Nanobody substitutions against a UbiC transcription regulator-associated domain-containing protein from Pigmentiphaga sp. NML080357

Target sequence: MMRRLHSRDGHPYLAARFVLDRELFKQGPPKRFRHEATLPILHELAGKRIAQANQVMTIGSADREMAALLELPLNAPVAHVVRRAIDTSGKLIYVGEGIYRGDSVRLEIALI

Starting nanobody, numbered sequentially like the target: EVQLVESGGGLVQAGGSLRLSCVASGITSSLRVMAWYRQPPGNERDWVATIVQDEPYYADSVKGRFTVSRDNAKNTLYLQMNSLEPEDTATYYCWDILKDIWGQGTLVTVSS

Predicted complex (target, then binder):
Amino acid sequence: MMRRLHSRDGHPYLAARFVLDRELFKQGPPKRFRHEATLPILHELAGKRIAQANQVMTIGSADREMAALLELPLNAPVAHVVRRAIDTSGKLIYVGEGIYRGDSVRLEIALI
Amino acid sequence: EVQLVESGGGLVQAGGSLRLSCVASGITSSLRVMAWYRQPPGNERDWVATIVQDEPYYADSVKGRFTVSRDNAKNTLYLQMNSLEPEDTATYYCWDILKDIWGQGTLVTVSS
């Protein structure tokens, strides 16, 4: 289990936590998880065993704890992001949840 | 401050059912990634089930017998345990993955 706080220009914008498959990561999470994107590292370690990986984002309001961690006013907009990965046998091998400042989220989706 | 309190444990005969509850206090927004673990007497804590948003995942040993669910209006996570076996005897814990908070546990004893 790993917790991470990401900052930009001295301002925190993401608080995240991860749970990893114990068997796949017997030596604990690699140092790379502190500094690198999680999904490419999972693909490197798990390879073709990953059958599905999904992300869900929900917009919410910062509670007292989130406001303090992310240096936001109470009830400021935040994005709740949940990501998970399943292997080919249906086993959950990764789950992560992150809270982003609302002003730090930009979604870009190509419609064609 | 967030606290998790499990309840619903007790003594039950093999083949019986119990429903465990995990009530969260101080949480205003997130029971989105929650887990149940159990610790059999004299053993390590084992994963039982995880709920990611509305999608449940189960350990092989409990699939088809246990169901995890969530009632957001009551800030409560449930574990419905059916067809209980003596091997299910353990202290059951709920875990809020994002906040890294564990409940204090509820004892389930399944007699033969």

All structures and binding effects here are computed, and it would take experiments to confirm them.

Candidate 1. The starting nanobody is the first working design. Its CDR1 Val33 touches target Val82, Val95 and Glu97, and its CDR3 Leu98 meets target Arg17, Glu97 and Ile99. What follows from changing valine 33 to alanine and leucine 98 to isoleucine? Result: Predicted binding is reduced, and no reliable binding geometry emerges. Alanine may leave a gap beside the target's valines, though either substitution could be responsible.

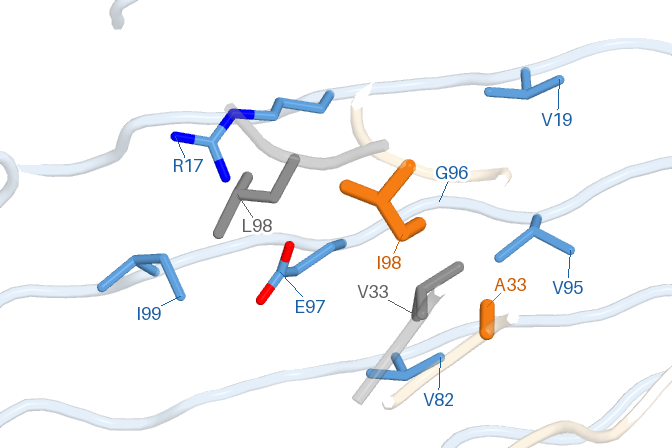
Valine 33 to alanine and leucine 98 to isoleucine near target Arg17, Val82 and Glu97, with old side chains gray, new ones orange and target residues blue. Here and below, any dashes link polar atoms that lie close in one sampled model; a bond that most other predictions lack is treated as absent in the text.

Candidate 2. Binder Val33 faces target Val82 and Val95, CDR2 Val52 touches target Arg84 and Val95, and CDR3 Lys99 pairs with target Glu65. How do valine 33 to phenylalanine, valine 52 to tryptophan and lysine 99 to arginine fare? Result: Computed binding goes down, with the nanobody's placement uncertain. The aromatic rings may crowd a surface that valines fit closely.

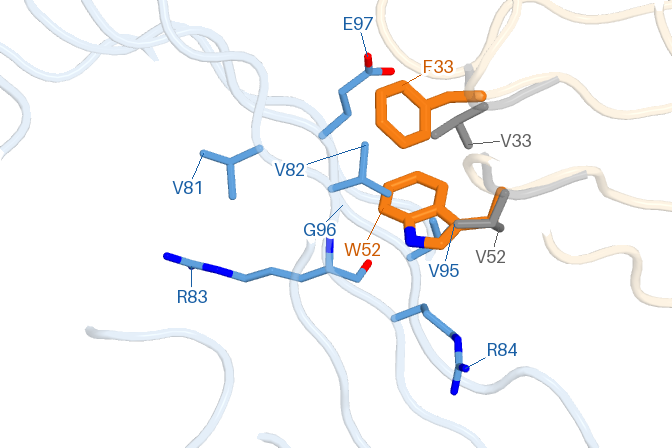
Valine 33 to phenylalanine and valine 52 to tryptophan, overlaid on the earlier pose near target Val82, Arg84 and Val95.

Candidate 3. CDR2 Tyr57 hydrogen-bonds to target Arg84 and touches target Ile86 and Leu92, while binder Lys99 forms a salt bridge with target Glu65. What about tyrosine 57 to isoleucine with lysine 99 to tyrosine? Result: The pair is predicted to improve binding and enters the working design. The nanobody shifts, leaving its Ile57 against only target Leu92 and its Tyr99 against target Leu14 and Met66. Burying those nonpolar side chains may outweigh the lost polar bonds.

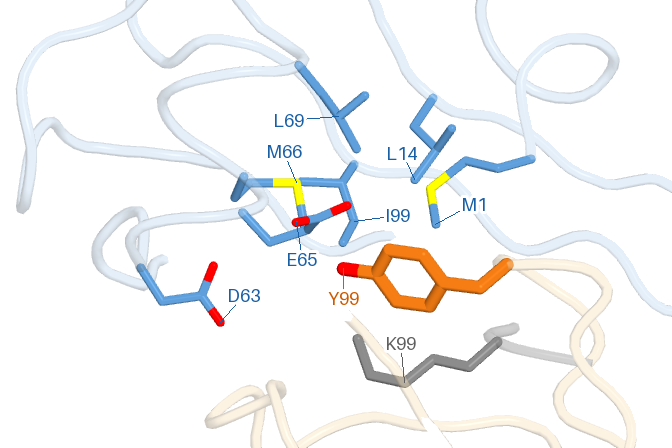
Lysine 99 to tyrosine near target Leu14, Glu65 and Met66.

Candidate 4. CDR3 Ile97 now rests against target Phe18. Does isoleucine 97 to valine matter? Result: Predicted binding is essentially unchanged, and the working design keeps isoleucine. Valine still reaches target Phe18, so the extra carbon seems to contribute little.

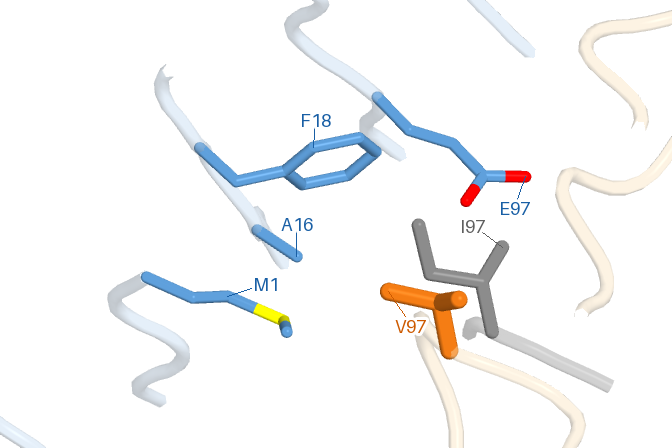
Isoleucine 97 to valine near target Ala16, Phe18 and Glu97.

Candidate 5. Binder Ile57 touches target Leu92. What does the reversal, isoleucine 57 to tyrosine, do? Result: Computed binding goes up, and this becomes the working design. The pose adjusts, and tyrosine again hydrogen-bonds to target Arg84 while lying against target Ile86 and Leu92. A ring with a polar tip appears to suit this mixed patch. The design now differs from the start only by Tyr99, so that substitution is a predicted gain in its own right.

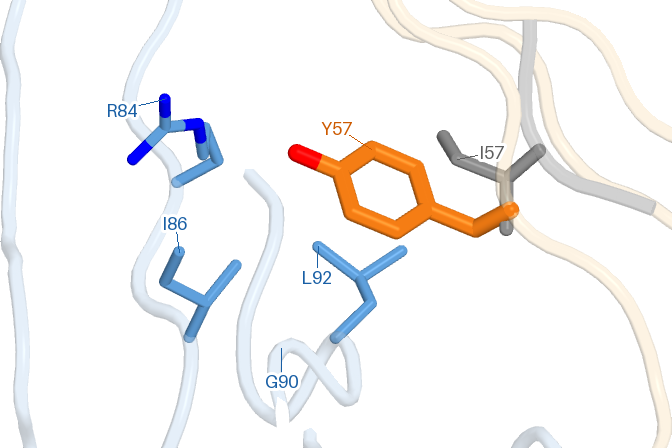
Isoleucine 57 to tyrosine near target Arg84, Ile86 and Leu92.

Candidate 6. CDR1 Ser29 grazes target His80, CDR2 Glu55 forms a salt bridge with target Arg84, and CDR3 Trp95 touches target Val19. What comes of serine 29 to aspartate, glutamate 55 to asparagine and tryptophan 95 to tyrosine? Result: The set is predicted to be very damaging, and the complex cannot be modelled dependably. Neutralizing the partner of target Arg84 is one plausible cause, and shrinking the ring is another.

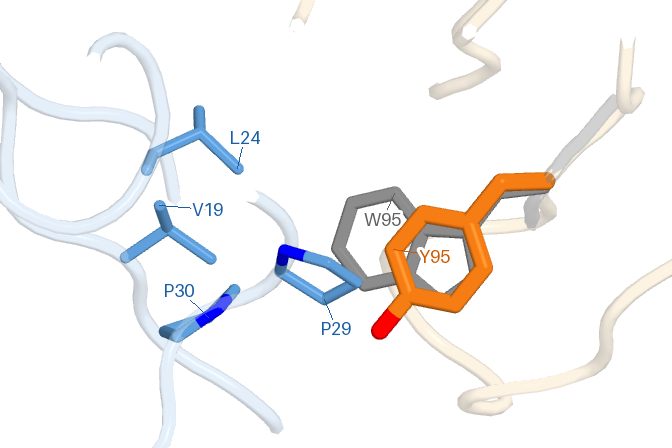
Tryptophan 95 to tyrosine, overlaid on the earlier pose near target Val19 and Leu24.

Candidate 7. Binder Ser29 lies at the edge of target His80, binder Val33 touches target Val95 and Glu97, and binder Ile97 meets those residues plus target Arg17 and Val19. What is the effect of serine 29 to asparagine, valine 33 to isoleucine and isoleucine 97 to leucine? Result: They are predicted to be tolerated but bring no gain and are not kept. Binder Ile33 adds contact with target Val82 and a backbone hydrogen bond to target Glu97. Binder Leu97 loses target Val19, and Asn29 finds no lasting partner. Modest aliphatic exchanges seem to fit here.

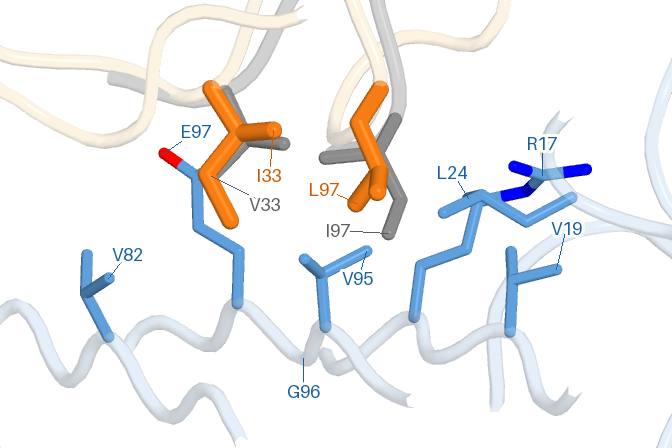
Valine 33 to isoleucine and isoleucine 97 to leucine near target Arg17, Val82, Val95 and Glu97.

Candidate 8. In CDR3, Trp95 touches target Val19, Leu98 touches target Glu97 and Ile99, and Tyr99 hydrogen-bonds to target Asp63 beside Glu65 and Met66. What happens with tryptophan 95 to phenylalanine, leucine 98 to valine and tyrosine 99 to leucine? Result: Predicted binding is sharply reduced, with no trustworthy pose. Every replacement is smaller, so the loop may no longer fill its share of the interface.

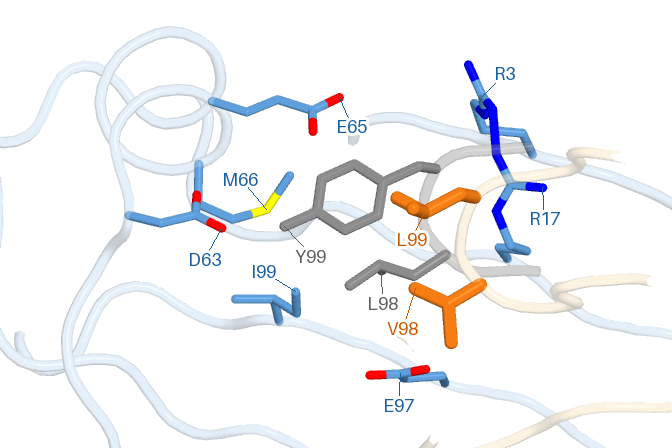
Leucine 98 to valine and tyrosine 99 to leucine near target Asp63, Met66 and Ile99.

Candidate 9. CDR2 Gln53 touches target Val82, binder Ile97 lies among target Arg17, Val19, Val95 and Glu97, and binder Tyr99 contacts target Asp63, Glu65 and Met66. How do glutamine 53 to glutamate, isoleucine 97 to valine and tyrosine 99 to arginine compare? Result: Computed binding holds about level, and the working design stays. Binder Glu53 keeps target Val82, and Val97 only brushes target Glu97. Binder Arg99 forms a salt bridge with target Glu65, and framework Asp60 gains one with target Lys91. These charge pairs may offset the lost packing.

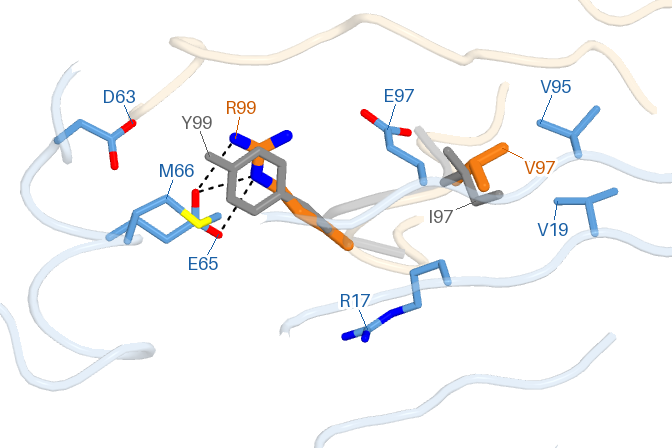
Isoleucine 97 to valine and tyrosine 99 to arginine near target Asp63, Glu65 and Glu97.

Candidate 10. Binder Val52 sits against target Arg84 and Val95, while binder Ile97 and Leu98 flank target Glu97. What do valine 52 to arginine, isoleucine 97 to leucine and leucine 98 to phenylalanine do? Result: They are computed to be strongly unfavorable, and the docking becomes unreliable. Leu97 was tolerated in candidate 7, so suspicion falls on the positive charge placed beside target Arg84 or the bulky ring at binder position 98.

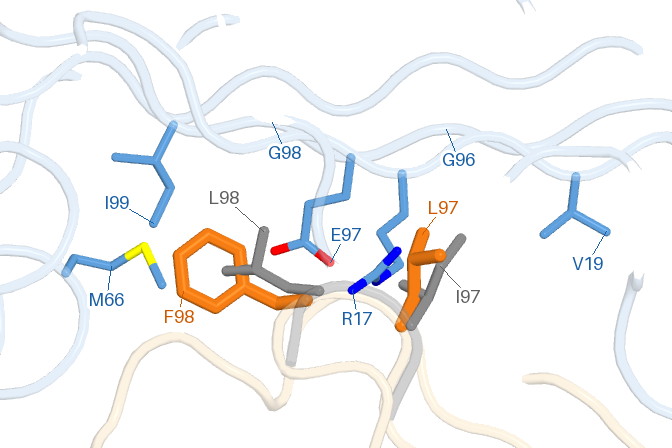
Isoleucine 97 to leucine and leucine 98 to phenylalanine, overlaid on the earlier pose near target Arg17, Glu97 and Ile99.

Candidate 11. CDR1 Thr28 makes glancing contact with target Asp63. What does threonine 28 to glycine change? Result: Predicted binding is about the same, and glycine is not adopted. It makes no persistent target contact, which suggests that the threonine side chain adds little.

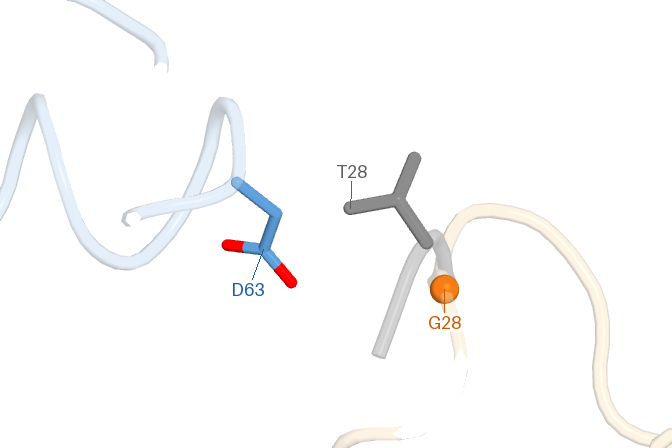
Threonine 28 to glycine near target Asp63.

Candidate 12. Binder Gln53 leans on target Val82. How does glutamine 53 to aspartate fare? Result: It is predicted to be tolerated, without displacing the working design. The shorter side chain leaves target Val82 and just brushes target Val56, while binder Arg32 loses its hydrogen bond to target His80. As glutamate was also accepted, this position appears undemanding.

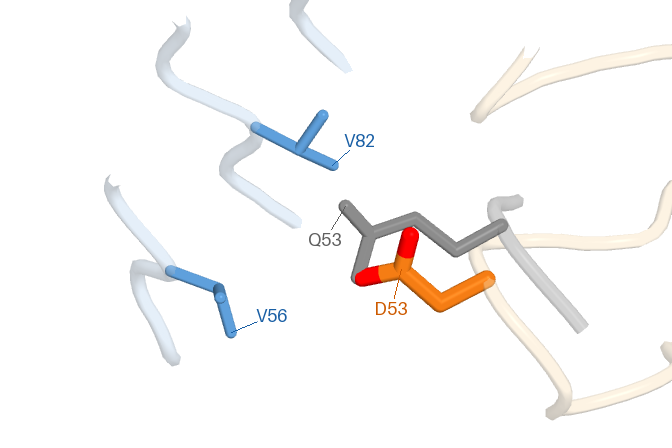
Glutamine 53 to aspartate near target Val56 and Val82.

Candidate 13. Binder Val33 and Ile97 both touch target Val95 and Glu97, and binder Leu98 reaches target Ile99. What follows from valine 33 to glutamine, isoleucine 97 to valine and leucine 98 to alanine? Result: Computed binding goes down steeply, and no convincing arrangement is found. Val97 was tolerated before, so the likelier causes are a polar amide against the target's valines or the lost bulk at binder position 98.

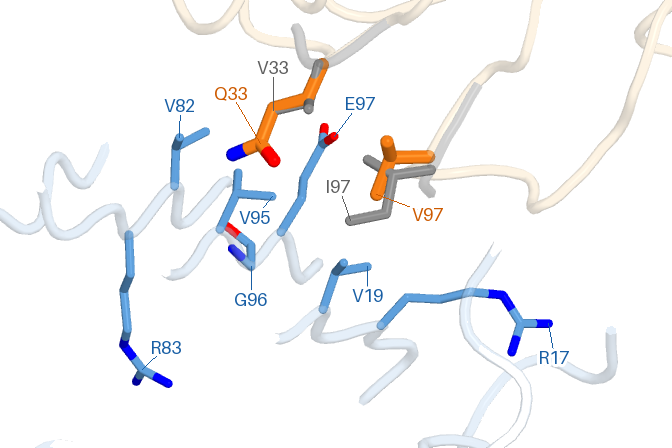
Valine 33 to glutamine and isoleucine 97 to valine, overlaid on the earlier pose near target Val82, Val95 and Glu97.

Candidate 14. CDR1 Arg32 hydrogen-bonds to target His80 and touches target Val82, while binder Tyr99 engages target Asp63, Glu65 and Met66. What about arginine 32 to tyrosine with tyrosine 99 to proline? Result: The pair is predicted to impair binding severely. Binder Tyr32 touches target His80, Val82 and Glu97 but lacks the hydrogen bond, and Pro99 only skims target Arg3 and Glu65. Proline gives up most of the ring's contacts and may also distort CDR3, though its share of the loss is unknown.

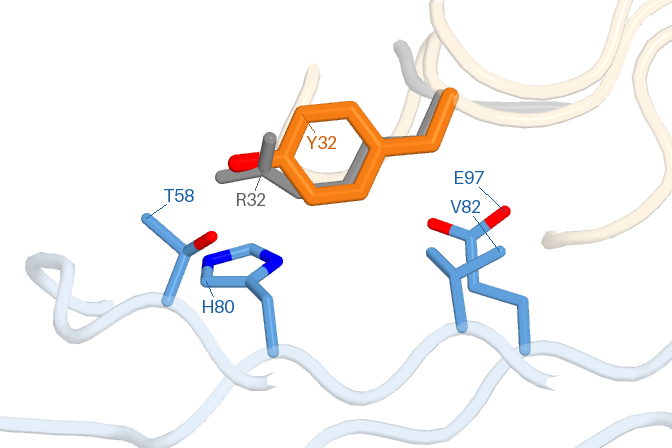
Arginine 32 to tyrosine near target His80, Val82 and Glu97.

Candidate 15. In CDR1, Thr28 grazes target Asp63 and Ser30 has no regular partner, while CDR3 Leu98 touches target Glu97 and Ile99. What comes of threonine 28 to alanine, serine 30 to arginine and leucine 98 to isoleucine? Result: Predicted binding is improved, and all three join the working design. In a shifted pose, binder Ile98 also reaches target Leu14 and Ala15, and binder Ala28 and Ser29 form backbone hydrogen bonds with target Asp63. Framework Trp47 meets target Leu20 and Asp60 pairs with target Lys91, although binder Tyr99 loses its bond to target Asp63 and Arg30 stays unengaged. The broader fit probably explains the gain, which cannot be assigned to any one substitution.

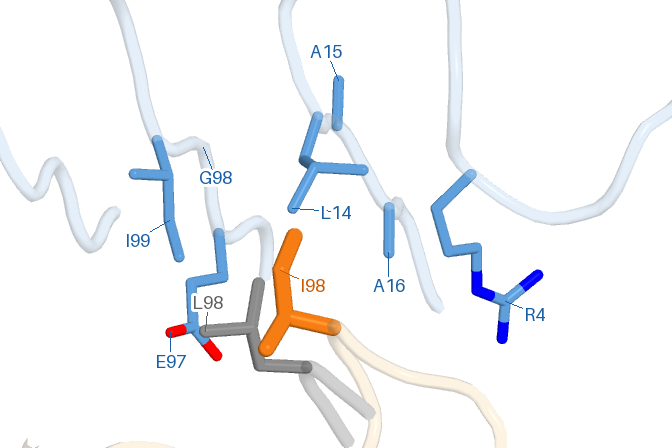
Leucine 98 to isoleucine near target Leu14, Ala15, Glu97 and Ile99.

Candidate 16. Binder Arg32 hydrogen-bonds to target His80 beside Val82, and binder Ile98 touches target Leu14, Ala15, Glu97 and Ile99. What is the effect of arginine 32 to glycine and isoleucine 98 to histidine? Result: Predicted binding is greatly reduced. The nanobody moves, its Gly32 has no stable contact, and the CDR1 backbone bonds to target Asp63 disappear. Binder His98 gains hydrogen bonds to target Arg17 and Glu97 but leaves target Leu14 and Ala15. The new bonds apparently cannot repay those losses.

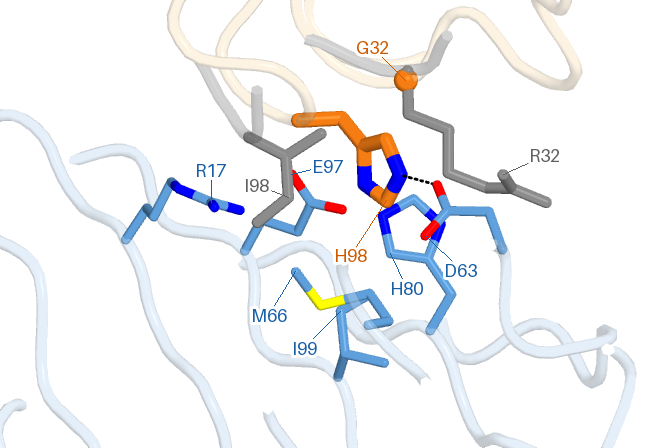
Arginine 32 to glycine and isoleucine 98 to histidine near target Arg17, His80 and Glu97, with the old binder overlaid on the new pose.

Candidate 17. Binder Tyr57 bonds to target Arg84 and covers target Ile86 and Leu92. Binder Ile97 now makes a backbone hydrogen bond to target Arg4 and touches target Ala16, Phe18 and Glu97. How do tyrosine 57 to methionine and isoleucine 97 to valine fare? Result: They are computed to be highly unfavorable, and the binding mode is left in doubt. Losing tyrosine's ring and hydroxyl is the likelier cause, given candidate 5, although Val97 was tolerated only in earlier poses.

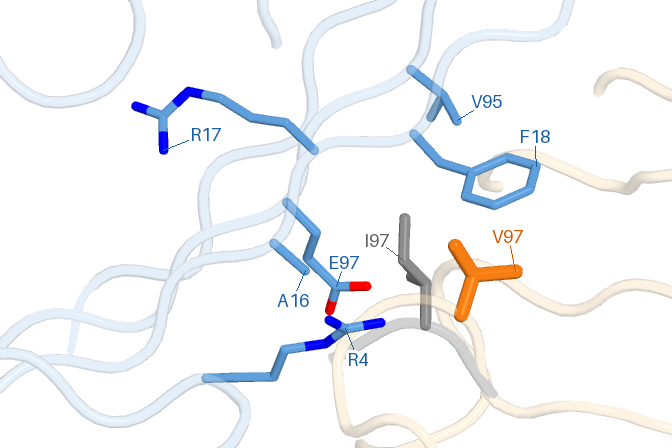
Isoleucine 97 to valine, overlaid on the earlier pose near target Arg4, Ala16 and Phe18.

Candidate 18. Binder Val33 touches target Val82, Val95 and Glu97, and binder Ile98 spans target Leu14, Ala15, Glu97 and Ile99. What happens with valine 33 to proline and isoleucine 98 to valine? Result: Computed binding goes down markedly, and the nanobody cannot be placed with assurance. Proline may disturb the backbone at the end of CDR1, and valine may be too short for the nonpolar patch.

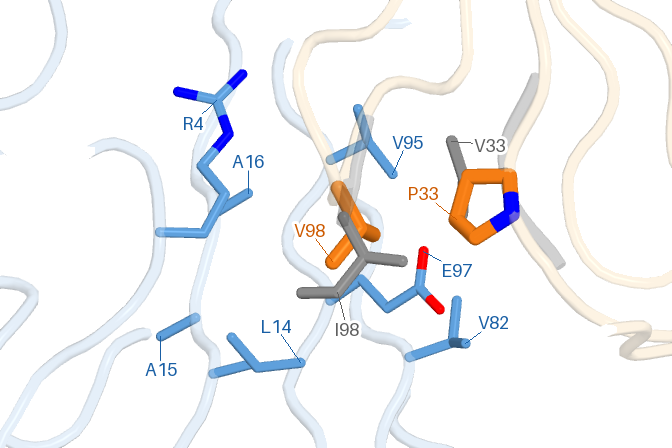
Valine 33 to proline and isoleucine 98 to valine, overlaid on the earlier pose near target Leu14, Val82 and Val95.

Candidate 19. CDR1 Ile27 brushes target Asp63, and binder Glu55 forms a salt bridge with target Arg84. What do isoleucine 27 to leucine and glutamate 55 to glycine do? Result: The pair is predicted to be very damaging. Neither new residue holds a target contact, and the pose shifts. Binder Asp54 takes over the bridge to target Arg84, but the CDR1 backbone bonds to target Asp63 are lost. The replacement bridge may come at the cost of the overall fit.

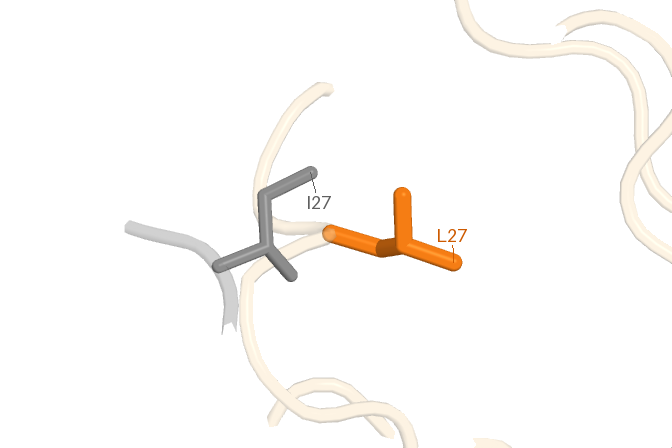
Isoleucine 27 to leucine, with the old binder overlaid on the new pose and no target residue close enough to draw.

The best design is candidate 15, which carries threonine 28 to alanine, serine 30 to arginine, leucine 98 to isoleucine and lysine 99 to tyrosine. Its predicted binding is far better than that of the starting nanobody, and its interface is modelled with moderate confidence.

Final sequence: EVQLVESGGGLVQAGGSLRLSCVASGIASRLRVMAWYRQPPGNERDWVATIVQDEPYYADSVKGRFTVSRDNAKNTLYLQMNSLEPEDTATYYCWDIIYDIWGQGTLVTVSS

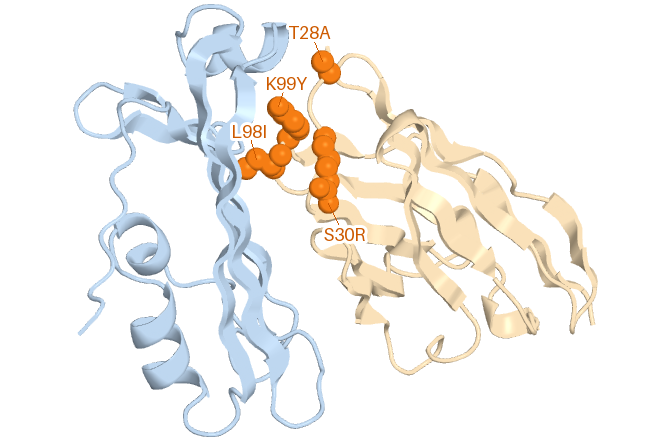
The whole final complex, with the target pale blue, the binder pale orange and side chains that differ from the start as orange spheres.

Against the target's strands, the predictions favor closely fitting aliphatic side chains: valine or isoleucine at binder position 33 and valine at 52, facing target Val82 and Val95, and isoleucine or leucine at binder position 98, beside target Ile99. Binder Trp95 and Ile97 cover target Phe18, with position 97 accepting valine or leucine in earlier poses. Tyrosine is favored over lysine at binder position 99, where it ends up against target Leu69, though arginine was tolerated in one combination.

Polar anchors surround this core. The best-supported is binder Tyr57, which bonds to target Arg84 while covering target Ile86 and Leu92. The predictions also favor keeping binder Glu55 opposite target Arg84, binder Arg32 at target His80 and the CDR1 backbone near target Asp63. Binder Asp60 and Asp100 add salt bridges to target Lys91 and Arg4, while the side chains at binder positions 28 and 53 appear to matter less.

The predictions disfavor combinations that put large side chains at binder position 52, depart from valine or isoleucine at 33, place small or ring-bearing side chains at 98, shrink Trp95, introduce proline at 99 or remove Arg32, Glu55 or Tyr57. Most of these substitutions were tried only alongside others, so their individual costs remain inferences.